The target is a DUF1904 domain-containing protein from Rhodobacterales, possibly a single domain of it: MYGKILNLKFSNMEEAQLAASFFSENIGLKIAEFKIIGFNVFIGQKGDLNVSIKFENVPAIKNFETKYPEIIKGLRKSLVFKETVFLGVCAYTFEKEAAVTEN

The starting binder is a nanobody, numbered sequentially along its chain: QVQLQESGGGLVQPGGSLRLSCAASGLISRTNVMSWYRQAPGKERELVATTFYGSSAPQYADSVKGRFTISRDNAKNTVSLQMNSLKPEDTAVYYCNLLMILGGKTYRYWGQGTQVTVSS

This is the structural model for those sequences.
């Protein structure tokens, strides 16, 4: 299991919220396409955003890495931010079973 | 081309409650944030509460945490602000705001404002 973690810094909370909306739309709705097995977006207190993406295997993360540049370029057209990226192997995982979401 | 229509302002006693509503109409991207701002006389406009489509974690100004709740009906593009335990310091014109990304550009829209007055 591989993880990609994005740390993004924006000028204010509203821009961080807008970026969170952007990632929900452009990654969160494509979980099956990207073969993502975990996806979390965390909003920090000072306009920071952490996006945590988990992949089952190397082919899945390699495929995502071919698509990611176009995704992030789309956001950079609209917002100014600093990005740092972490890639790693998941050494330990626990997640409580998610509740069923109703609309 | 986007229009925001606010409602629900008024006069209320300290400790009382009000519910503000804002309906957005026009061409609205799914990548958007809806927020409430307020401006008291002689003060700068300040962010009160903000949330995005599909969010589970709305954000609040420290001065309203635990008293105000922002909620959103995404099917109607409507945002509401439930204001409880109102204080005289909450007296302001409250503005709805939409911030969105459409076609690689950022757009911001404001409502007309609704007056909230908290007075004994």

The structures and binding effects described here, however plausible, are computed and have not been measured.

## Variant 1: position 101

The CDR3 swap p.Ile101Tyr is computed to be neutral, so the starting design remains the parent, the best design so far. Binder Ile101 rests against target Leu18 and Ser78, and tyrosine also reaches Phe22 and Gly74. However, binder Gly104 and Thr106 lose their hydrogen bonds to Ser78, which may cancel the benefit of wider packing.

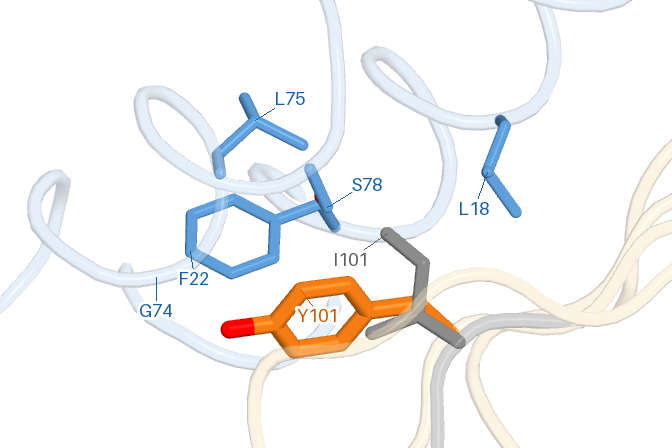
The p.Ile101Tyr swap near target Leu18, Phe22, Gly74 and Ser78, with the old side chain gray, the new one orange and target residues blue. The close-ups each come from a single predicted structure, whose polar contacts are dashed; only those that persist from model to model count as bonds in the text.

## Variant 2: positions 30, 55 and 106

The combination p.Arg30Lys + p.Ser55Lys + p.Thr106Ser is predicted to destabilize the complex strongly. In CDR1, lysine still touches target Glu25 but lacks arginine's salt bridge, despite carrying the same charge. In CDR3, serine loses threonine's hydrogen bond to the target's Ser78 backbone, while Lys55 in CDR2 finds no lasting partner. Either lost interaction could contribute.

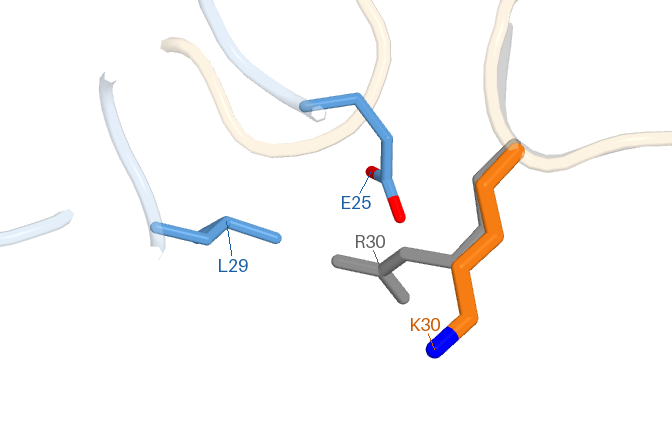
The p.Arg30Lys swap beside target Glu25 and Leu29.

## Variant 3: positions 31, 50 and 51

Together, p.Thr31Phe + p.Thr50Asn + p.Thr51Met are computed to be highly unfavorable. In the parent, Thr31 of CDR1 lies against target Ser21 and Phe22, while in CDR2 Thr50 meets Gln17 and Thr51 only grazes it. The variant cannot be placed reliably on the target. A phenyl ring may be too bulky at 31, but that swap is not isolated.

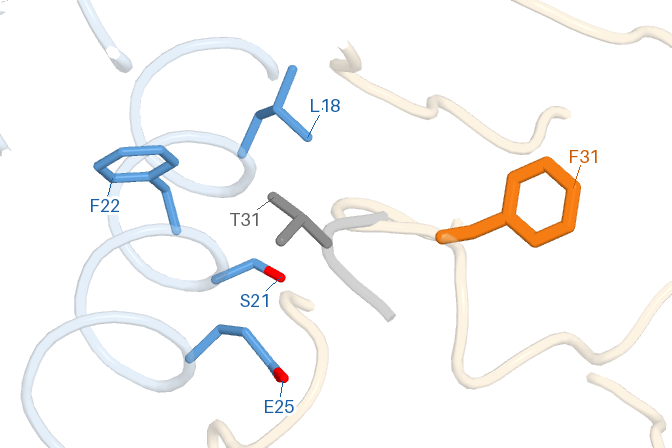
The p.Thr31Phe swap, overlaid on the parent's pose, near target Leu18, Ser21, Phe22 and Glu25.

## Variant 4: positions 51 and 99

With p.Thr51Ile + p.Leu99Tyr, predicted stability is essentially unchanged, and the parent stays. Tyrosine in CDR3 keeps leucine's contacts with target Glu14 and Leu18 and adds Glu15. Ile51 makes no persistent contact, and binder Thr106 exchanges its hydrogen bond to Ser78 for packing. A ring evidently fits at 99, without a net gain in this pairing.

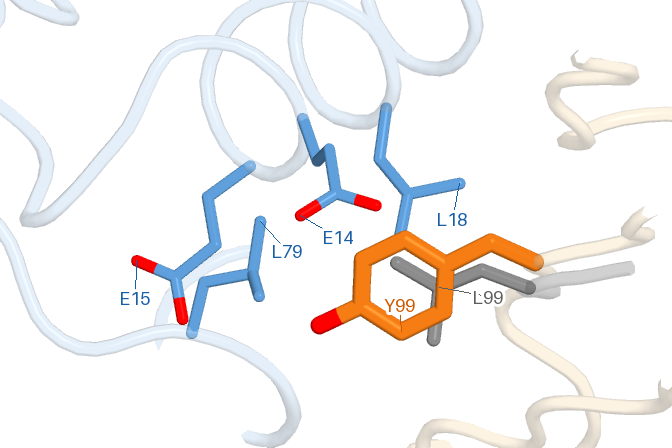
The p.Leu99Tyr swap among target Glu14, Glu15, Leu18 and Leu79.

## Variant 5: positions 97 and 99

The CDR3 pair p.Asn97Asp + p.Leu99Asp is computed to be unfavorable. Asp99 keeps target Leu18 but loses Glu14, and Asp97 gives up asparagine's faint contact with that glutamate. The binder's framework Tyr37 also loses its hydrogen bond and packing with Glu14. Repulsion between the new carboxylates and this acidic patch is a likely cause.

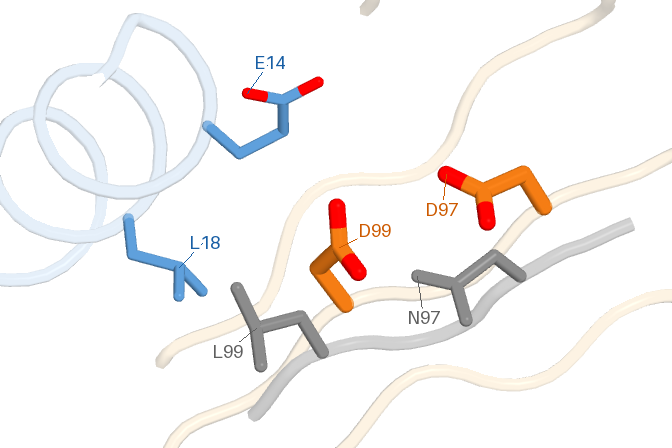
The p.Asn97Asp + p.Leu99Asp swaps near target Glu14 and Leu18.

## Variant 6: positions 31 and 106

Strong destabilization is predicted for p.Thr31Asp + p.Thr106Asp, and no dependable pose emerges. On the parent's geometry, Asp31 would bring negative charge near target Phe22 and Glu25. Asp106 would lack the hydroxyl with which threonine can donate a hydrogen bond to the target's Ser78 backbone. Either mismatch could be responsible.

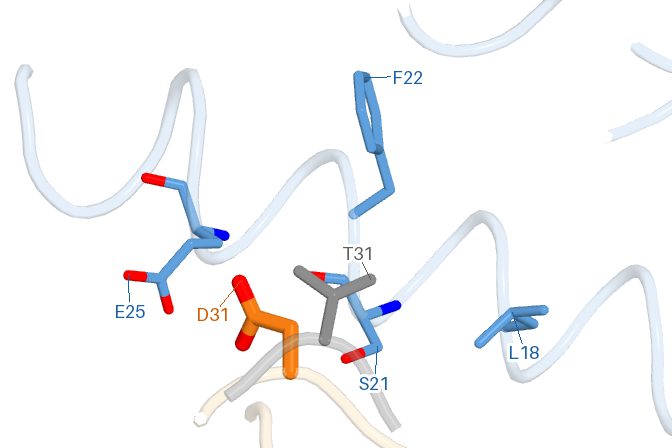
The p.Thr31Asp swap, overlaid on the parent's pose, near target Ser21, Phe22 and Glu25.

## Variant 7: positions 52, 57 and 100

The set p.Phe52Tyr + p.Ala57Gly + p.Met100Leu is computed to be very unfavorable. In CDR2, tyrosine retains phenylalanine's packing on target Ala20 and Ser21 and adds Gln17 and Ile43. Gly57 loses a slight touch on Gln17, and position 100 in CDR3 stays marginal. These contacts do not explain the result, though glycine might loosen the loop.

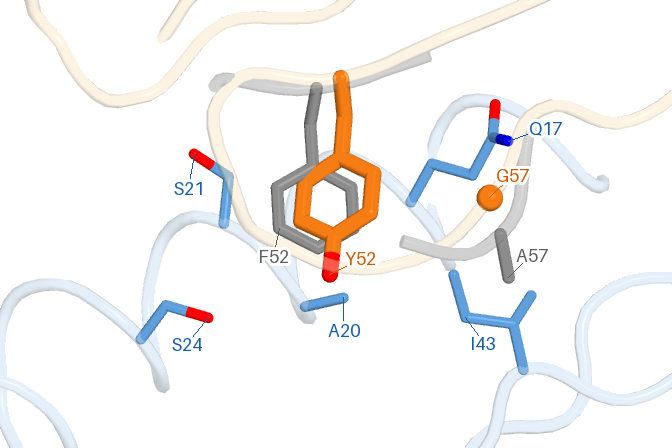
The p.Phe52Tyr + p.Ala57Gly swaps near target Gln17, Ala20, Ser21 and Ile43.

## Variant 8: positions 31 and 52

The pair p.Thr31Val + p.Phe52Asn is predicted to stabilize the complex and becomes the parent. Valine, shaped like threonine but nonpolar, keeps target Ser21 and Phe22 and adds Glu25. Asn52 trades the ring's contacts with Ala20 and Ser21 for packing and hydrogen bonds with target Gln17, which now also bonds to binder Gln59 and the Ala57 backbone. Removing the ring may let CDR2 settle around Gln17, although valine could share the credit.

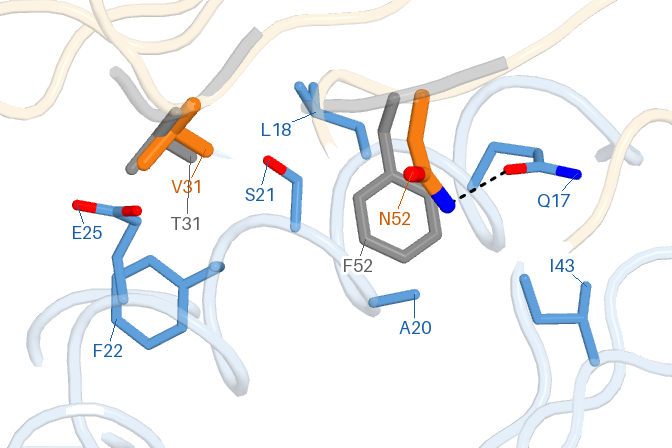
The p.Thr31Val + p.Phe52Asn swaps near target Gln17, Ala20, Ser21, Phe22 and Glu25.

## Variant 9: position 99

On its own, p.Leu99Phe is computed to be favorable, and it is carried forward. The ring covers target Glu15 as well as leucine's partners, Glu14 and Leu18. A broad nonpolar face probably suits Leu18 and the aliphatic stems of the glutamates. Tyrosine made the same contacts without a gain, but it had a hydroxyl, a companion swap and a different parent.

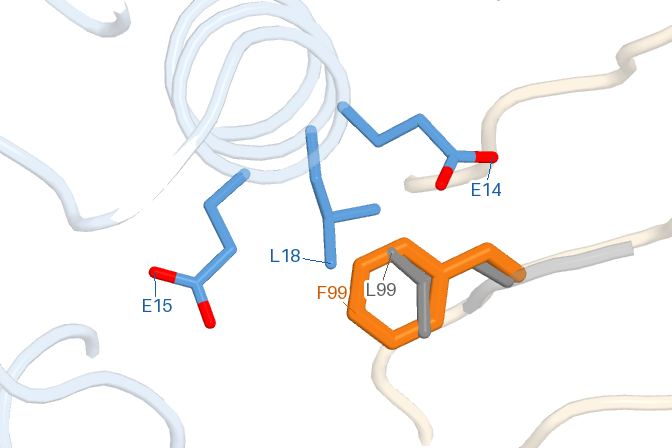
The p.Leu99Phe swap against target Glu14, Glu15 and Leu18.

## Variant 10: positions 105 and 108

The CDR3 swaps p.Lys105Leu + p.Arg108Tyr are predicted to destabilize the complex severely, leaving its pose uncertain. In the parent, Lys105 only brushes target Ser78, whereas Arg108 forms a salt bridge with Glu14 that tyrosine cannot make. Both swaps remove positive charge, which plausibly matters against this acidic face.

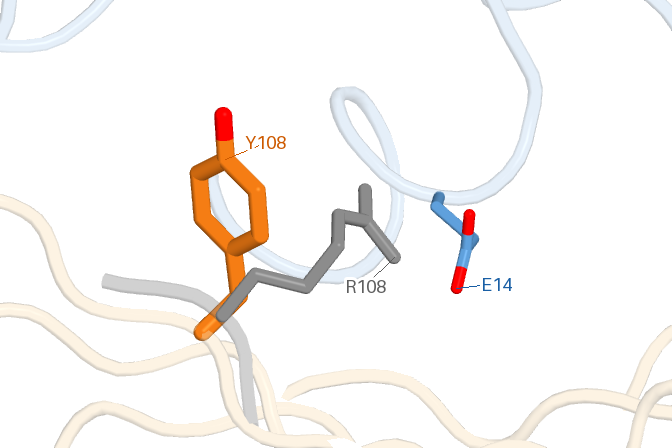
The p.Arg108Tyr swap, overlaid on the parent's pose, beside target Glu14.

## Variant 11: position 53

For p.Tyr53Trp in CDR2, the computed effect is unfavorable. Binder Tyr53 hydrogen-bonds through its backbone to target Ser21, but tryptophan merely skims Ser21 and Glu25. Neighboring Asn52 also loses its backbone bond to target Gln17. The larger ring may shift the loop, showing how a side chain can affect a bond made by the backbone.

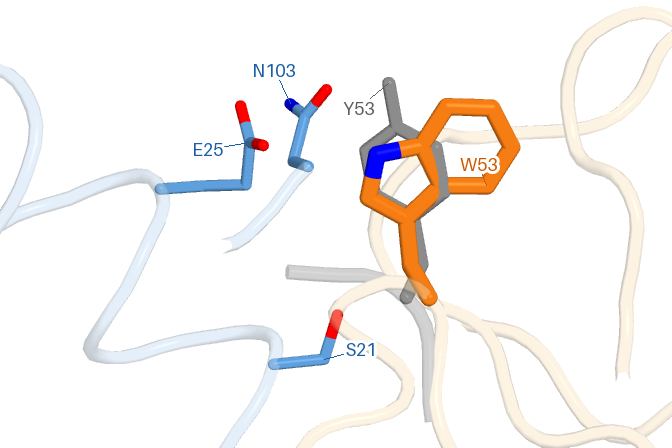
The p.Tyr53Trp swap near target Ser21, Glu25 and Asn103.

## Variant 12: position 50

The CDR2 swap p.Thr50Val is predicted to leave stability about the same and is not kept. Valine retains threonine's contact with target Met13 and adds Gln17, while framework Leu47 of the binder also meets Met13. The extra packing may be offset by the loss of binder Asn52's backbone bond to Gln17.

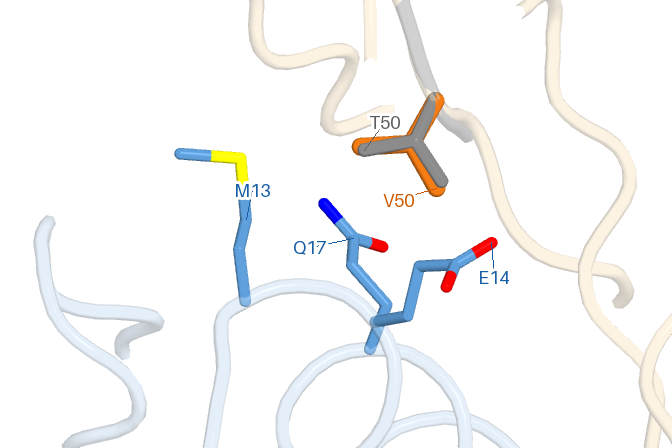
The p.Thr50Val swap near target Met13, Glu14 and Gln17.

## Variant 13: positions 50 and 106

Combining p.Thr50Ile + p.Thr106His is predicted to destabilize the complex. Isoleucine extends beyond target Met13 to Glu14 and Gln17, and histidine replaces threonine's packing on Ser78 with a hydrogen bond to its backbone. Meanwhile, binder Ser35 loses its bond to Glu14, and Tyr37 and Leu47 stop packing there. Isoleucine may crowd a site that tolerates valine, though histidine's part is unresolved.

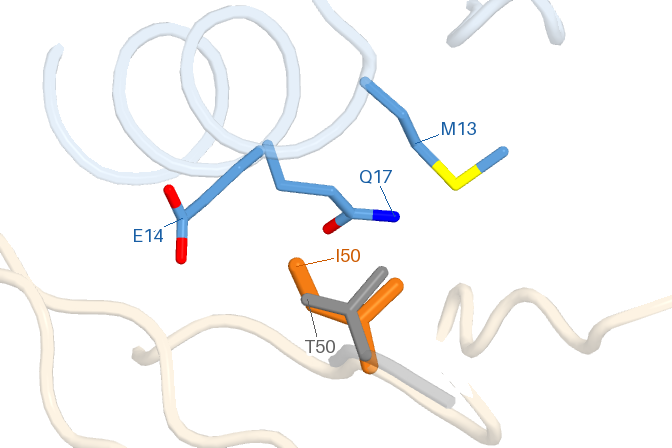
The p.Thr50Ile swap near target Met13, Glu14 and Gln17.

## Variant 14: positions 57 and 59

In CDR2, p.Ala57Tyr + p.Gln59Tyr is computed to be unfavorable. Position 57 keeps its backbone bond to target Gln17. Tyr59 still lies against target Met13 but loses glutamine's hydrogen bonds to Gln17 and the Gly44 backbone, and binder Asn32 loses its backbone bond to Ser21. The flexible amide of glutamine seems better suited to these polar partners than a rigid ring.

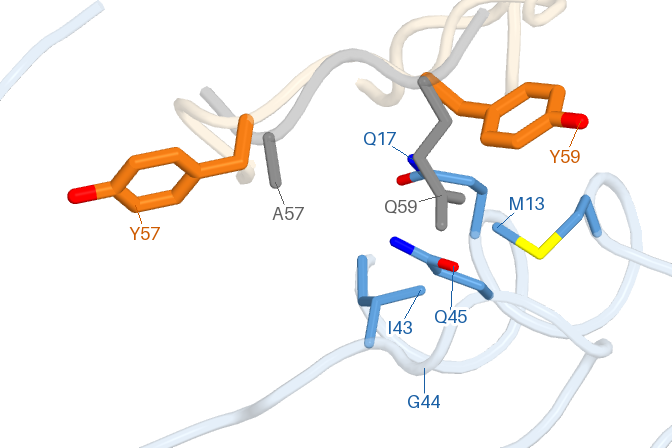
The p.Ala57Tyr + p.Gln59Tyr swaps near target Met13, Gln17 and Gly44.

## Variant 15: position 104

A large destabilization is predicted for p.Gly104Leu in CDR3. Leucine keeps glycine's backbone bond to target Ser78 and adds packing on Gly74 and Lys77, while binder Val31 and Leu47 lose contact with Leu18 and Glu14, respectively. These changes hardly account for so large an effect. The loop may need a backbone shape that glycine adopts more easily.

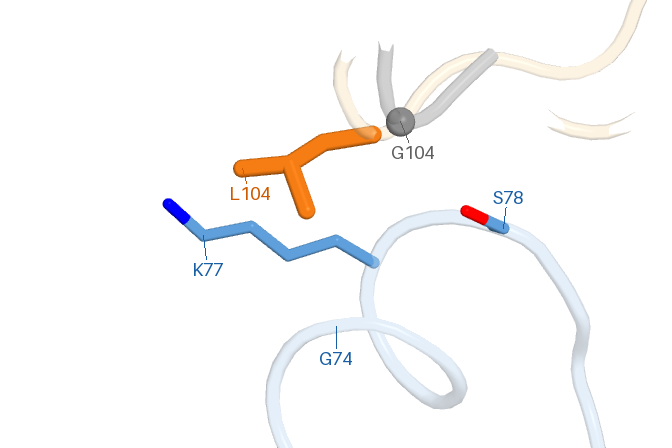
The p.Gly104Leu swap beside target Gly74, Lys77 and Ser78.

## Variant 16: positions 52, 55 and 56

The CDR2 set p.Asn52Ile + p.Ser55Ile + p.Ser56Pro is computed to be favorable and becomes the parent. Ile52 gives up asparagine's hydrogen bonds to target Gln17 but still packs against Gln17 and Ser21. Ile55 reaches Ala20, where serine had no stable contact, and binder Gly54 gains a backbone bond to Ser24. Pro56 has no steady partner but may stiffen the loop.

Together, these changes appear to outweigh the lost bonds, which include those from binder Ser35 to Glu14 and from the Arg30 backbone to Ser21. No single swap can be credited.

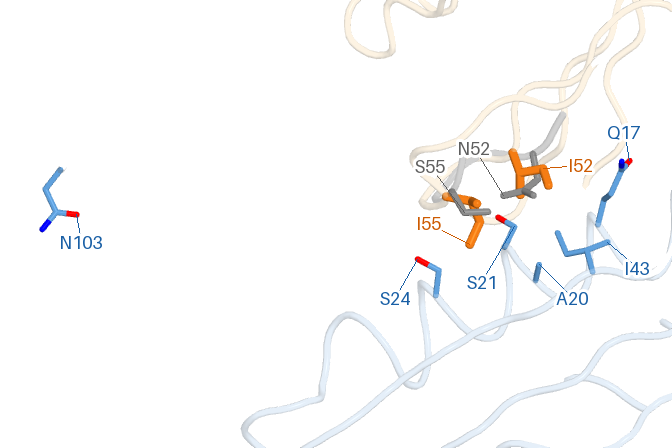
The p.Asn52Ile + p.Ser55Ile swaps near target Gln17, Ala20, Ser21 and Ser24.

## Variant 17: positions 30, 32 and 99

Taken together, p.Arg30Glu + p.Asn32Ser + p.Phe99Ile are predicted to destabilize the complex greatly, and no reliable pose is found. Glu30 would face target Glu25 with a like charge in place of a salt bridge. Ser32 alters a CDR1 residue whose backbone bonds to Ser21, and Ile99 removes the ring covering Glu14, Glu15 and Leu18. Charge reversal is a plausible but unproven cause.

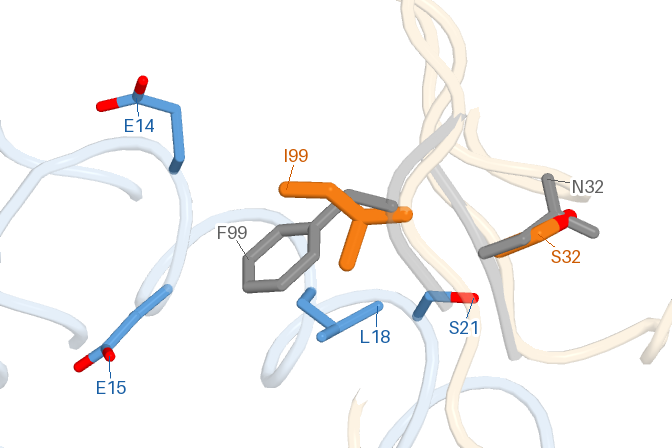
The p.Asn32Ser + p.Phe99Ile swaps, overlaid on the parent's pose, near target Glu14, Glu15, Leu18 and Ser21.

## Variant 18: positions 31, 52 and 108

The computed effect of p.Val31Ile + p.Ile52Tyr + p.Arg108Asp is strongly unfavorable, and the variant cannot be positioned with confidence. Larger side chains at 31 and 52 may crowd the target helix around Ser21, which both parent residues touch. Arg108 only grazes target Glu14 in this parent, but aspartate could still repel it. The contributions cannot be separated.

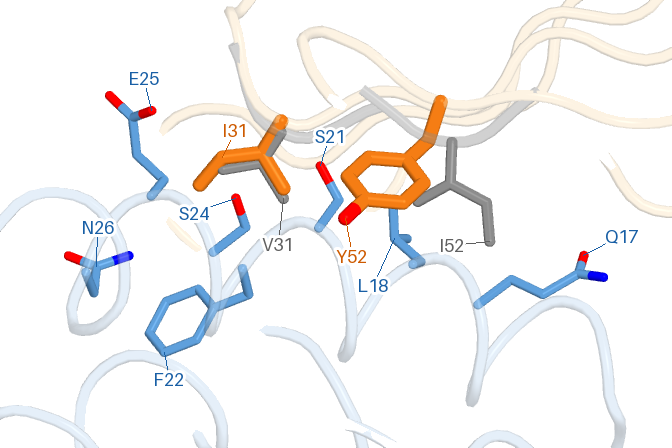
The p.Val31Ile + p.Ile52Tyr swaps, overlaid on the parent's pose, near target Gln17, Ser21, Phe22 and Glu25.

## What the predictions favor

The best design overall is variant 16: QVQLQESGGGLVQPGGSLRLSCAASGLISRVNVMSWYRQAPGKERELVATTIYGIPAPQYADSVKGRFTISRDNAKNTVSLQMNSLKPEDTAVYYCNLFMILGGKTYRYWGQGTQVTVSS

Relative to the start, it carries p.Thr31Val + p.Phe52Ile + p.Ser55Ile + p.Ser56Pro + p.Leu99Phe. It is computed to be far more favorable, with a confidently modelled interface.

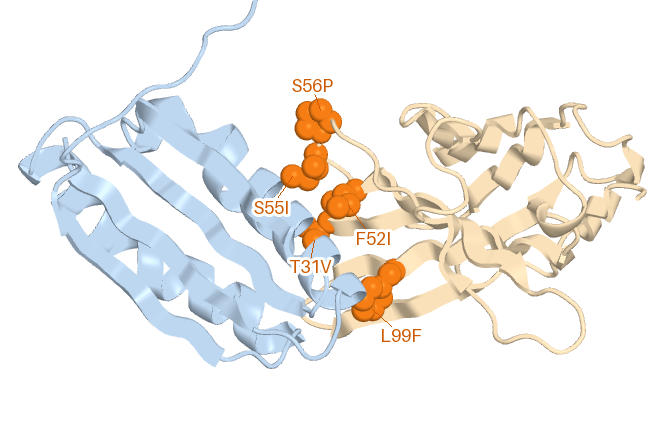
The whole final complex, with the target pale blue, the binder pale orange and side chains that differ from the start as orange spheres.

The predictions favor a binder that covers the target's helical face from Glu14 to Glu25 with well-sized nonpolar side chains. These are phenylalanine at 99 over Glu14, Glu15 and Leu18, valines at 31 and 33, and isoleucines at 52 and 55 around Ser21 and Ala20, the last pair favored together with Pro56. In CDR3, Ile101 spans target Leu18 and Ser78, and Thr106 rests on Ser78 and Leu79.

Polar anchors complete the fit: binder Arg30 pairs with Glu25, Tyr37 with Glu14 and Gln59 with Gln17. The backbones of binder Asn32, Tyr53, Gly54 and Gly104 bond to the target's serines at 21, 24 and 78.

The clearest swaps to avoid are tryptophan at 53 and leucine at 104, each unfavorable alone. Combined swaps also argue, less directly, against acidic residues near the target's glutamates, removal of Arg30 or Arg108, and rings at 31, 52 or 59. Added contact does not by itself improve predicted binding, and it can come at the expense of neighboring interactions.